Substitutions in a minibinder against a MerR family regulator

The target, a MerR family transcriptional regulator from Actinomycetes: MKSTARLTIGALADRFGLATHVLRHWEAAGLLVPDARVNGRRYYTEEQAVRIATILRGKRAGLRLDQLRDVLTAPSGADRRELLRRHYDELDRRIRELTQSRAMIEHAMRCQADDFTRCPAYQRMVAEASAPITR

The starting 69-residue minibinder: MTLYEQMLAMSEEILGRELTEKEKRALRRHIEQTEKLVGEPMTLPGLVAYFLESMRLDAEENGEEFPAQ

This is the structural model for those sequences.
């Protein structure tokens, strides 16, 4: 038996702190389907609430809406895992870059020289980053 | 001018009236969540049309008015 609690778009959006136009856009993007339409008014149940929570978690993890649609509609678990692996690799790359940037700032903060570009730690880091790129 | 100020001015010009405080809060939320959760690039007139249509649809679904002057 379906849940007896049906929500309007306004009630559902309020529950998640969302504006209603976001839910309409997600519907147009193929991410969300109302449980019913009655006289043009959309109604939702807990199934759609779970879908919204899933979309929000994916957005928090850095997925674009087109990526989320592809993950949620992947024809197999293997296809879904490959899509997620690609995003994982991108996040891993960004983490490495941010870690390097944080290290650069840390060295600059610790340098006693007025010009941190003369700091030995900074010069070593630049020398490593400037090494010829191997193919 | 901020995007909010530009959209407010254009919305009030189109409607021929000032937005209520509730409508101004809706505009601020519309801007924030369009950027974060919709992500489509739009021109200023496109964003205003999107906001005003969203307000009209909400009013219709709630049996409320969203009048122009």
């Amino acid at each position: 038996m379906k849940s007896t609690a049906r929500l309007t778009i306004g009630a559902l959006a309020d529950r998640f702190g969302l504006a209603t136009h976001v839910l309409r856009h997600w519907e147009a993007a193929g991410l969300l389907v109302p449980d019913a339409r009655v006289n043009g008014r959309r109604y939702y149940t807990e199934e759609q609430a779970v879908r919204i929570a899933t979309i929000l978690r994916g957005k928090r993890a850095g997925l674009r809406l087109d990526q989320l649609r592809d993950v949620l509609t992947a024809p197999s678990g293997a296809d879904r895992r490959e899509l997620l692996r690609r995003h994982y690799d991108e996040l891993d790359r960004r983490i490495r870059e941010l870690t390097q940037s944080r290290a650069m700032i840390e060295h600059a903060m610790r340098c006693q020289a007025d010009d941190f570009t003369r700091c030995p730690a900074y010069q070593r880091m630049v020398a490593e980053a400037s090494a010829p790129i191997t193919r | 001018m901020t995007l909010y100020e530009q959209m407010l001015a254009m919305s009030e010009e189109i409607l021929g009236r000032e937005l209520t405080e509730k409508e101004k809060r809706a505009l601020r939320r519309h801007i924030e969540q369009t950027e974060k959760l919709v992500g489509e690039p739009m021109t200023l007139p496109g964003l205003v049309a999107y906001f005003l249509e969203s307000m009209r649809l909400d009013a219709e679904e709630n049996g409320e008015e969203f009048p122009a002057q």

The site centres on a target helix carrying Thr20, His21, Val22, Arg24, His25 and Trp26, preceded by the Gly17–Ala19 loop. The binder meets it with its second and third helices and the loop between them. All structures and binding outcomes here are computed, not measured. Each design is built from and compared with the reference, the best sequence so far.

Design 1. Q33K, Y50R and D58E together are predicted to be highly detrimental to binding. In the reference, binder Gln33 hydrogen-bonds to the target backbone at Gly17 and Ala19, Tyr50 rests on target His21, and Asp58 engages target Thr20 and Arg24. The variant cannot be placed reliably, so the loss cannot be traced to any one substitution.

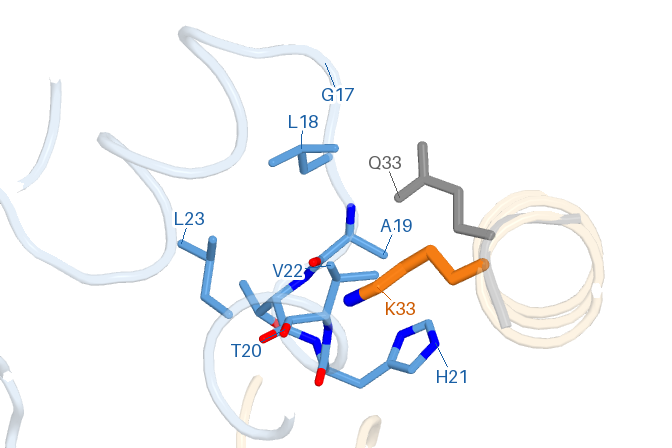
Q33K near target Gly17–Ala19, overlaid on the reference pose, with the old side chain gray, the new one orange and target residues blue. The close-ups each come from a single predicted structure, whose polar contacts are dashed; a bond that most other predictions lack is treated as absent in the text.

Design 2. The H30F, S54D variant may well bind much less tightly than the reference. Phenylalanine cannot make binder His30's hydrogen bond to target His21, and aspartate adds charge where Ser54 only grazes target His21 and Arg24. With no dependable model of the complex, either could be responsible.

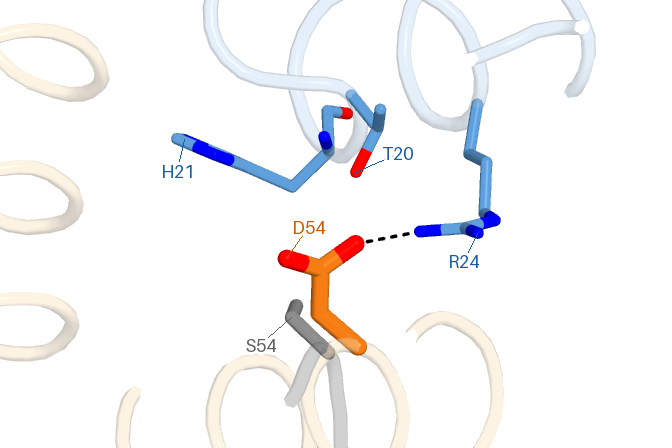
S54D beside target Thr20, His21 and Arg24.

Design 3. Binding-wise, the R29H, L37I variant is predicted to be badly impaired. Binder His29 still touches target Ala19 but lacks arginine's hydrogen bond to the Gly17 backbone. Ile37 keeps target Val22 and picks up His25, while losing both the packing and the backbone hydrogen bond to Trp26. Branching close to the backbone may suit this spot poorly.

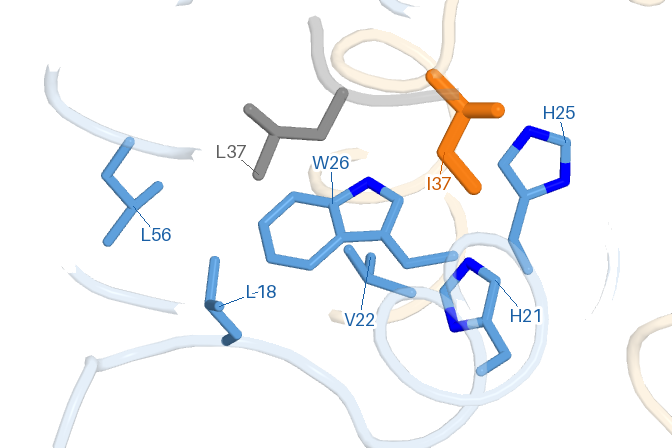
L37I among target Val22, His25 and Trp26.

Design 4. V38L, L57I and E60H are predicted to weaken binding greatly. In the reference, binder Val38 lies against target His25 and Leu57 against Arg24, while Glu60 hardly reaches Arg41. The first two substitutions look conservative, yet no convincing pose emerges, and the contacts do not say why.

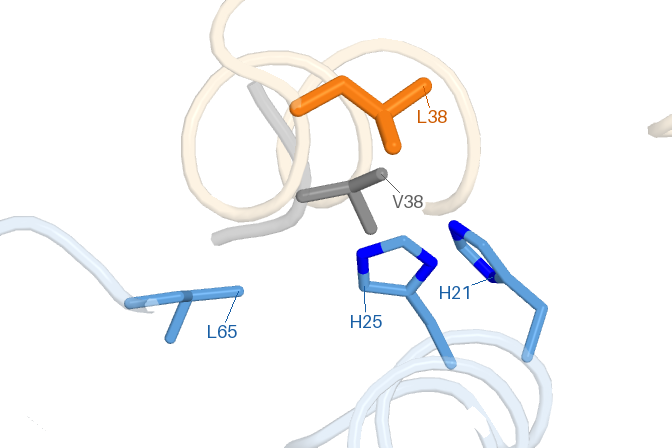
V38L near target His21, His25 and Leu65, overlaid on the reference pose.

Design 5. With R29N, Q33Y and D58Q, recognition of the target is expected to deteriorate sharply. Binder Arg29 and Gln33 both hydrogen-bond to the backbone of the target's Gly17–Ala19 loop, and Gln58 lacks the charge for a salt bridge to target Arg24. The pose is uncertain, perhaps because polar anchors on both helices change at once.

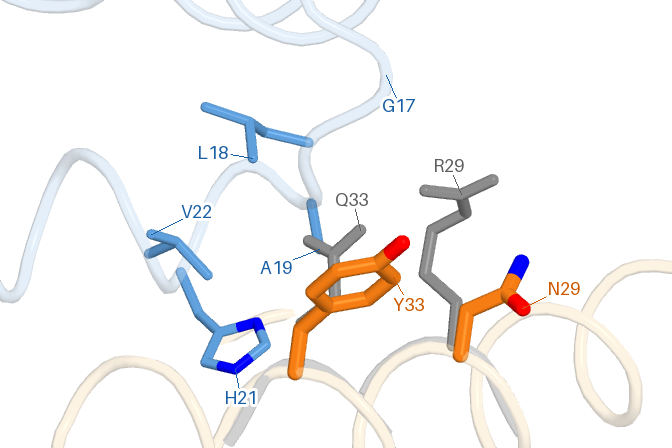
Q33Y and R29N by target Gly17–Ala19, overlaid on the reference pose.

Design 6. Versus the reference, Q33L, E40S and D58T give far worse predicted binding. Leucine cannot supply binder Gln33's side-chain hydrogen bonds, serine shortens the residue lying against target His25, and threonine removes the charge facing target Arg24. These are plausible costs, though there is no trustworthy pose to check them against.

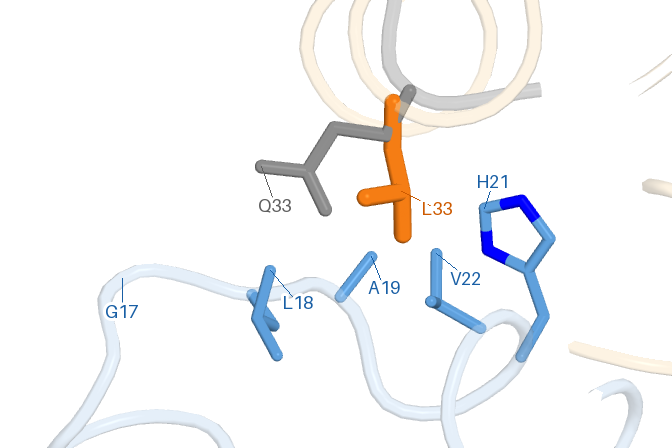
Q33L by target Gly17, Leu18 and Ala19, overlaid on the reference pose.

Design 7. For binding, Q33M with V38T is computed to be strongly detrimental. Methionine resembles binder Gln33 in size but has no amide to offer the target backbone, and threonine puts a hydroxyl where Val38 meets target His25. The binding mode is unresolved, though it seems that preserving size is not enough.

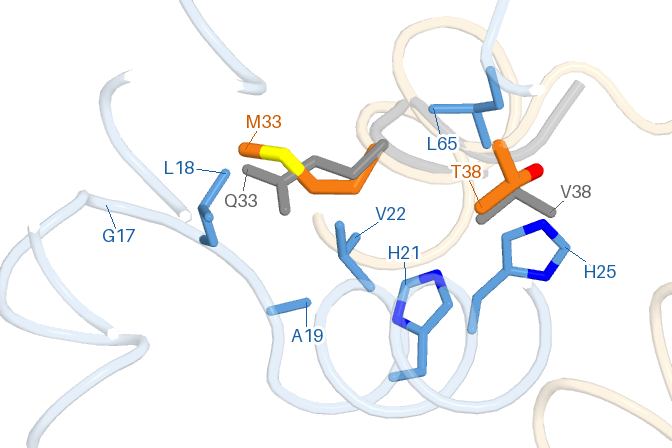
Q33M and V38T with target Gly17–Ala19 and His25.

Design 8. The V38S, E40N variant is expected to bind less tightly than the reference. Both binder loop residues originally lie against target His25, whereas Ser38 only brushes it and Asn40 makes no lasting contact. Binder Leu37 gains contact with His25 but loses its backbone hydrogen bond to target Trp26. The loop probably helps to seat the end of the second helix.

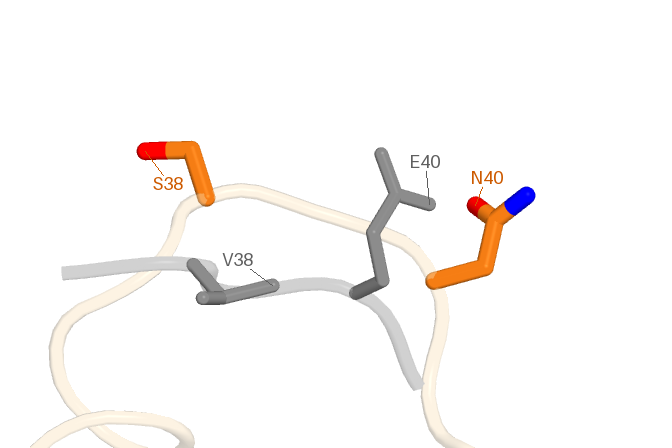
V38S and E40N, with the old binder overlaid on the new pose and no target residue close enough to draw.

Design 9. With R29F, H30F and L37Y, predicted binding is improved. Binder Tyr37 keeps leucine's contacts with target Val22 and Trp26 and extends to Leu18, Leu56 and Lys59, apparently filling a largely hydrophobic pocket. Phe29 trades a hydrogen bond for packing across target Leu18 and Ala19, and Phe30 lies against His21. Binder Tyr50 gains a hydrogen bond to the His21 backbone, while Glu61 loses its salt bridge to target Arg42. The credit cannot be divided, but H30F is tolerated here, which casts suspicion on S54D in design 2. All three substitutions enter the reference.

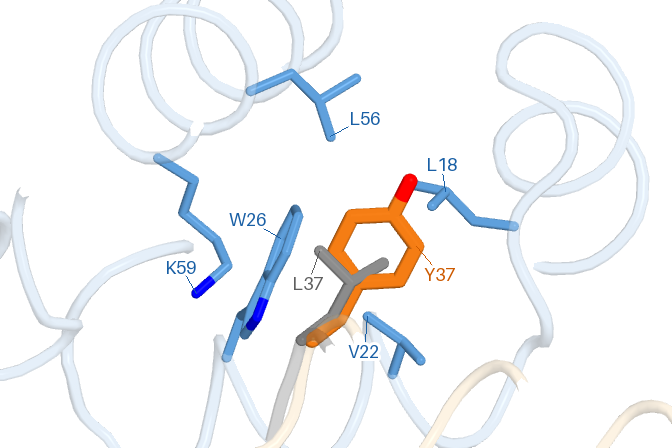
L37Y among target Leu18, Val22, Trp26, Leu56 and Lys59.

Design 10. Q33R with Y37L is predicted to weaken binding severely. Leucine takes away the ring with which binder Tyr37 spans the pocket, and arginine puts a long, charged chain where Gln33 fits against target Leu18 and Ala19. The model finds no reliable arrangement for the pair.

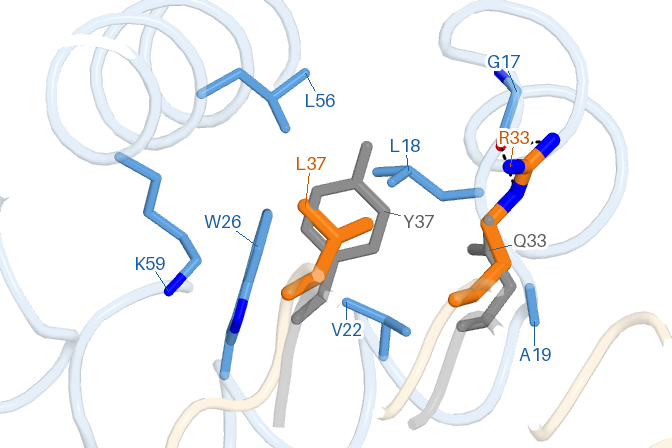
Y37L and Q33R with target Leu18, Ala19, Val22 and Trp26.

Design 11. Should F30S and L57Y be made, modelled recognition deteriorates greatly. Binder Ser30 scarcely reaches target His21, and Tyr57 only skims Arg24 and Arg42, where leucine sat against Arg24. Binder Tyr50 also loses its hold on His21, and Asp58 its packing against Thr20. Removing the ring at position 30 may loosen the whole cluster around His21.

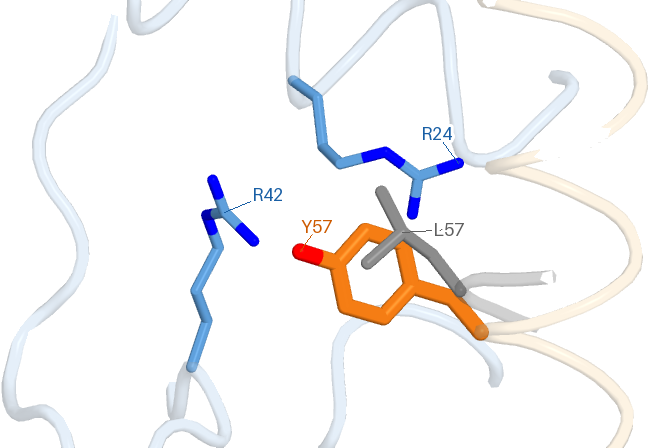
L57Y near target Arg24 and Arg42.

Design 12. Versus the reference, the Q33F, V38D, Y50S variant binds far worse in the prediction. It removes binder Gln33's amide, puts a charge in Val38's nonpolar contact with target His25, and strips the Tyr50 ring from target His21. No credible pose remains to distinguish these effects.

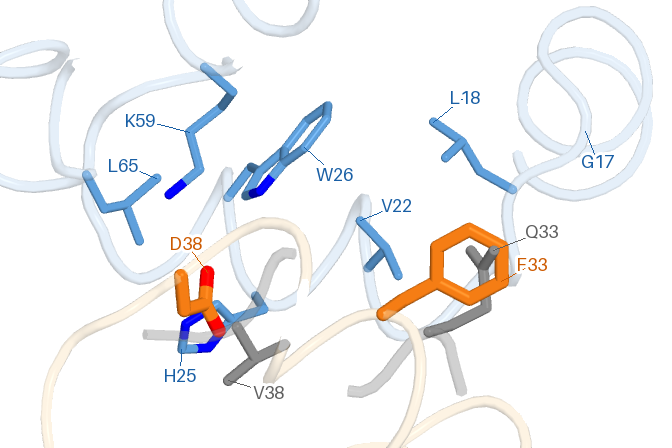
Q33F and V38D with target Gly17, Leu18 and His25.

Design 13. T34Q with Y37L is predicted to be detrimental to binding. Binder Gln34 preserves threonine's hydrogen bond to target His21, although Tyr50 loses its bond to that residue's backbone. Leu37 retains only target Val22, giving up Leu18, Trp26, Leu56 and Lys59. The emptied pocket is the likelier cause.

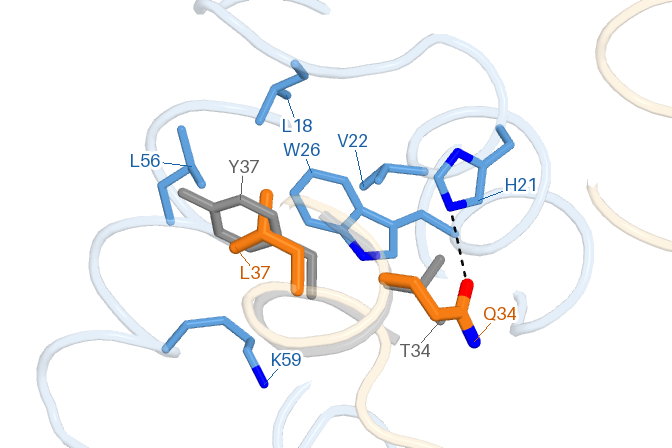
Y37L and T34Q with target His21, Val22, Trp26 and Leu56.

Design 14. The Y37L, D58A variant may well bind far less tightly than the reference. Alanine can make neither binder Asp58's hydrogen bond to target Thr20 nor its salt bridge to Arg24. The complex is no longer well defined, whereas it was with Y37L in design 13, which suggests that Asp58 matters in its own right.

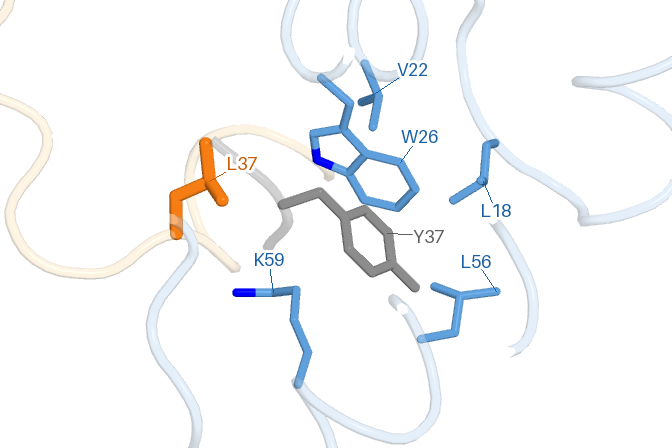
Y37L by target Val22, Trp26 and Leu56, overlaid on the reference pose.

Design 15. Binding-wise, Y37R with D58F is computed to be heavily impaired. The pair would put a positive charge in the hydrophobic pocket beside target Lys59, and a nonpolar ring in place of target Arg24's acidic partner. Both look mismatched, but the model gives no dependable pose to confirm it.

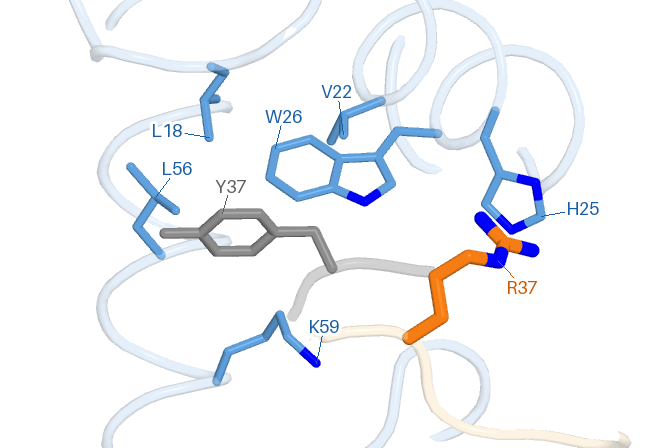
Y37R by target Trp26, Leu56 and Lys59, overlaid on the reference pose.

Design 16. G39D with L57Q is predicted to strengthen binding. Binder Gly39 has no steady target contact, whereas Asp39 forms a salt bridge with target Lys59, rests against Arg64 and Leu65, and hydrogen-bonds to the Leu65 backbone. Gln57 keeps leucine's packing against target Arg24 and adds a hydrogen bond. Binder Tyr37 gives up its contact with Lys59. Both new side chains plausibly suit these basic edges of the site, and both are carried forward.

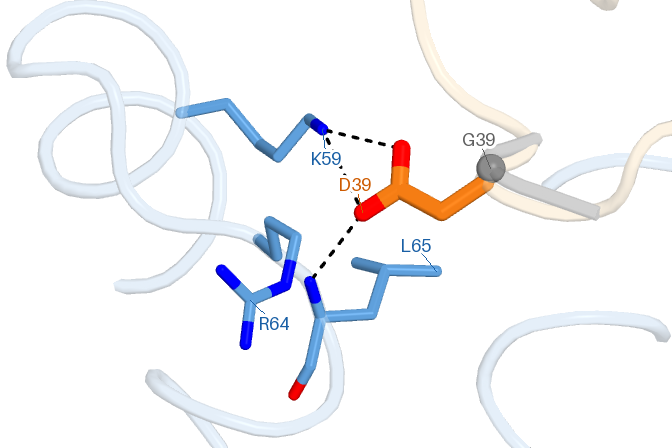
G39D with target Lys59, Arg64 and Leu65.

Design 17. With D39H, Y50W and E61A, recognition is expected to deteriorate. Binder His39 only grazes target Lys59, losing the salt bridge and the contacts with Arg64 and Leu65. Trp50 covers target His21 and His25, and Ala61 replaces a glutamate that is by now marginal. Binder Tyr37 regains Lys59 but loses its backbone hydrogen bond to Trp26. Losing the aspartate is the most likely explanation.

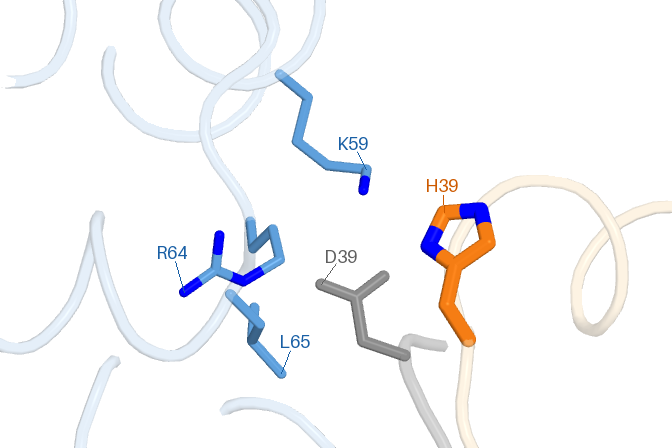
D39H with target Lys59, Arg64 and Leu65.

Design 18. Versus the reference, the K36R, S54N, E61D variant is predicted to bind about equally well. Binder Arg36, like lysine, hardly meets target Lys59. Asn54 lies against target His21 and hydrogen-bonds to Arg24, and Asp61 forms a salt bridge with Arg24. These additions may bring little because binder Gln57 and Asp58 already engage that arginine. The reference is unchanged.

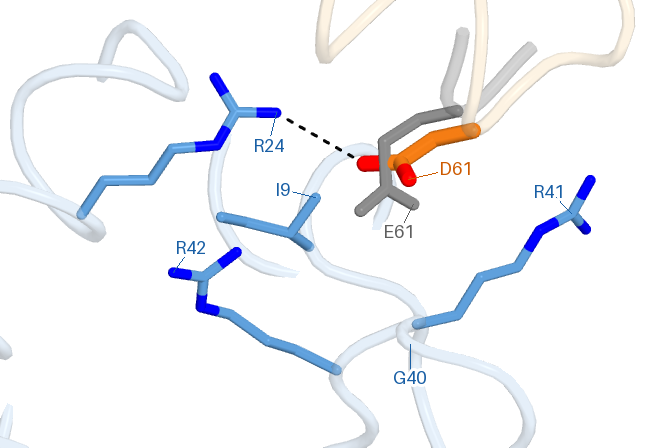
E61D near target Arg24, Arg41 and Arg42.

Design 19. For binding, T34I with E40P is predicted to be very detrimental. Binder Ile34 touches target His21 but cannot make threonine's hydrogen bond, and Pro40 loses glutamate's faint contact with target His25. An unsatisfied histidine or a loop constrained by proline could each account for the drop.

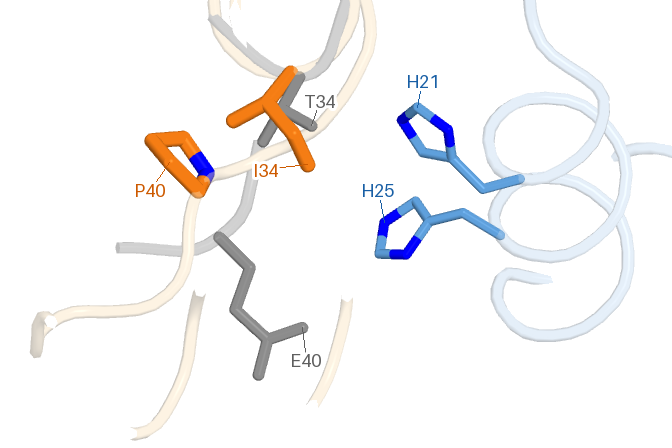
T34I and E40P with target His21 and His25.

The best overall is design 16, which carries R29F, H30F, L37Y, G39D and L57Q. It has a confidently modelled interface and is predicted to bind far better than the start.

Its sequence: MTLYEQMLAMSEEILGRELTEKEKRALRFFIEQTEKYVDEPMTLPGLVAYFLESMRQDAEENGEEFPAQ

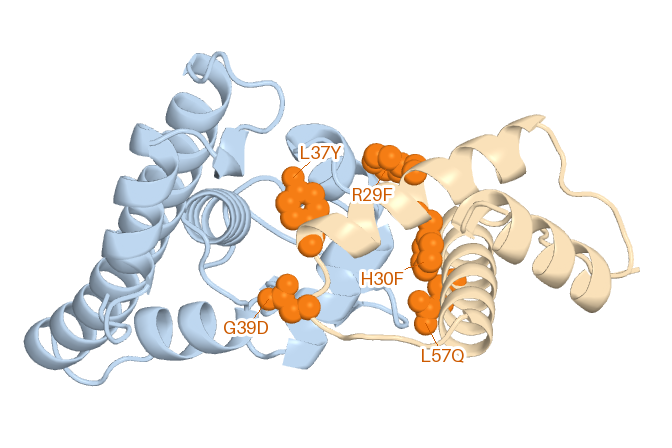
The final complex, with the target pale blue, the binder pale orange and side chains that differ from the start as orange spheres.

So what does this target want? Every design changes several positions, so the preferences are inferences. The predictions favor an aromatic centre: binder Tyr37 in the pocket of target Leu18, Val22, Trp26 and Leu56, Phe29 over Leu18 and Ala19, and Phe30 and Tyr50 against His21. Nonpolar Val38 covers target His25.

They also favor specific polar partners: binder Gln33 for the backbone of target Gly17 and Ala19, and a hydrogen-bonding side chain such as Thr34 for His21. At the basic edges, they favor binder Asp39 for target Lys59 and the Leu65 backbone, Gln57 for Arg24, and Asp58 for Thr20 and Arg24.

The changes to avoid, on these predictions, are replacing binder Gln33 or Asp58, swapping Tyr37 for an aliphatic or charged residue, shrinking the rings at 30 and 50, making position 38 polar, and removing the acid at 39. Adding still more partners for target Arg24 brings no predicted gain in the one combination that achieves it.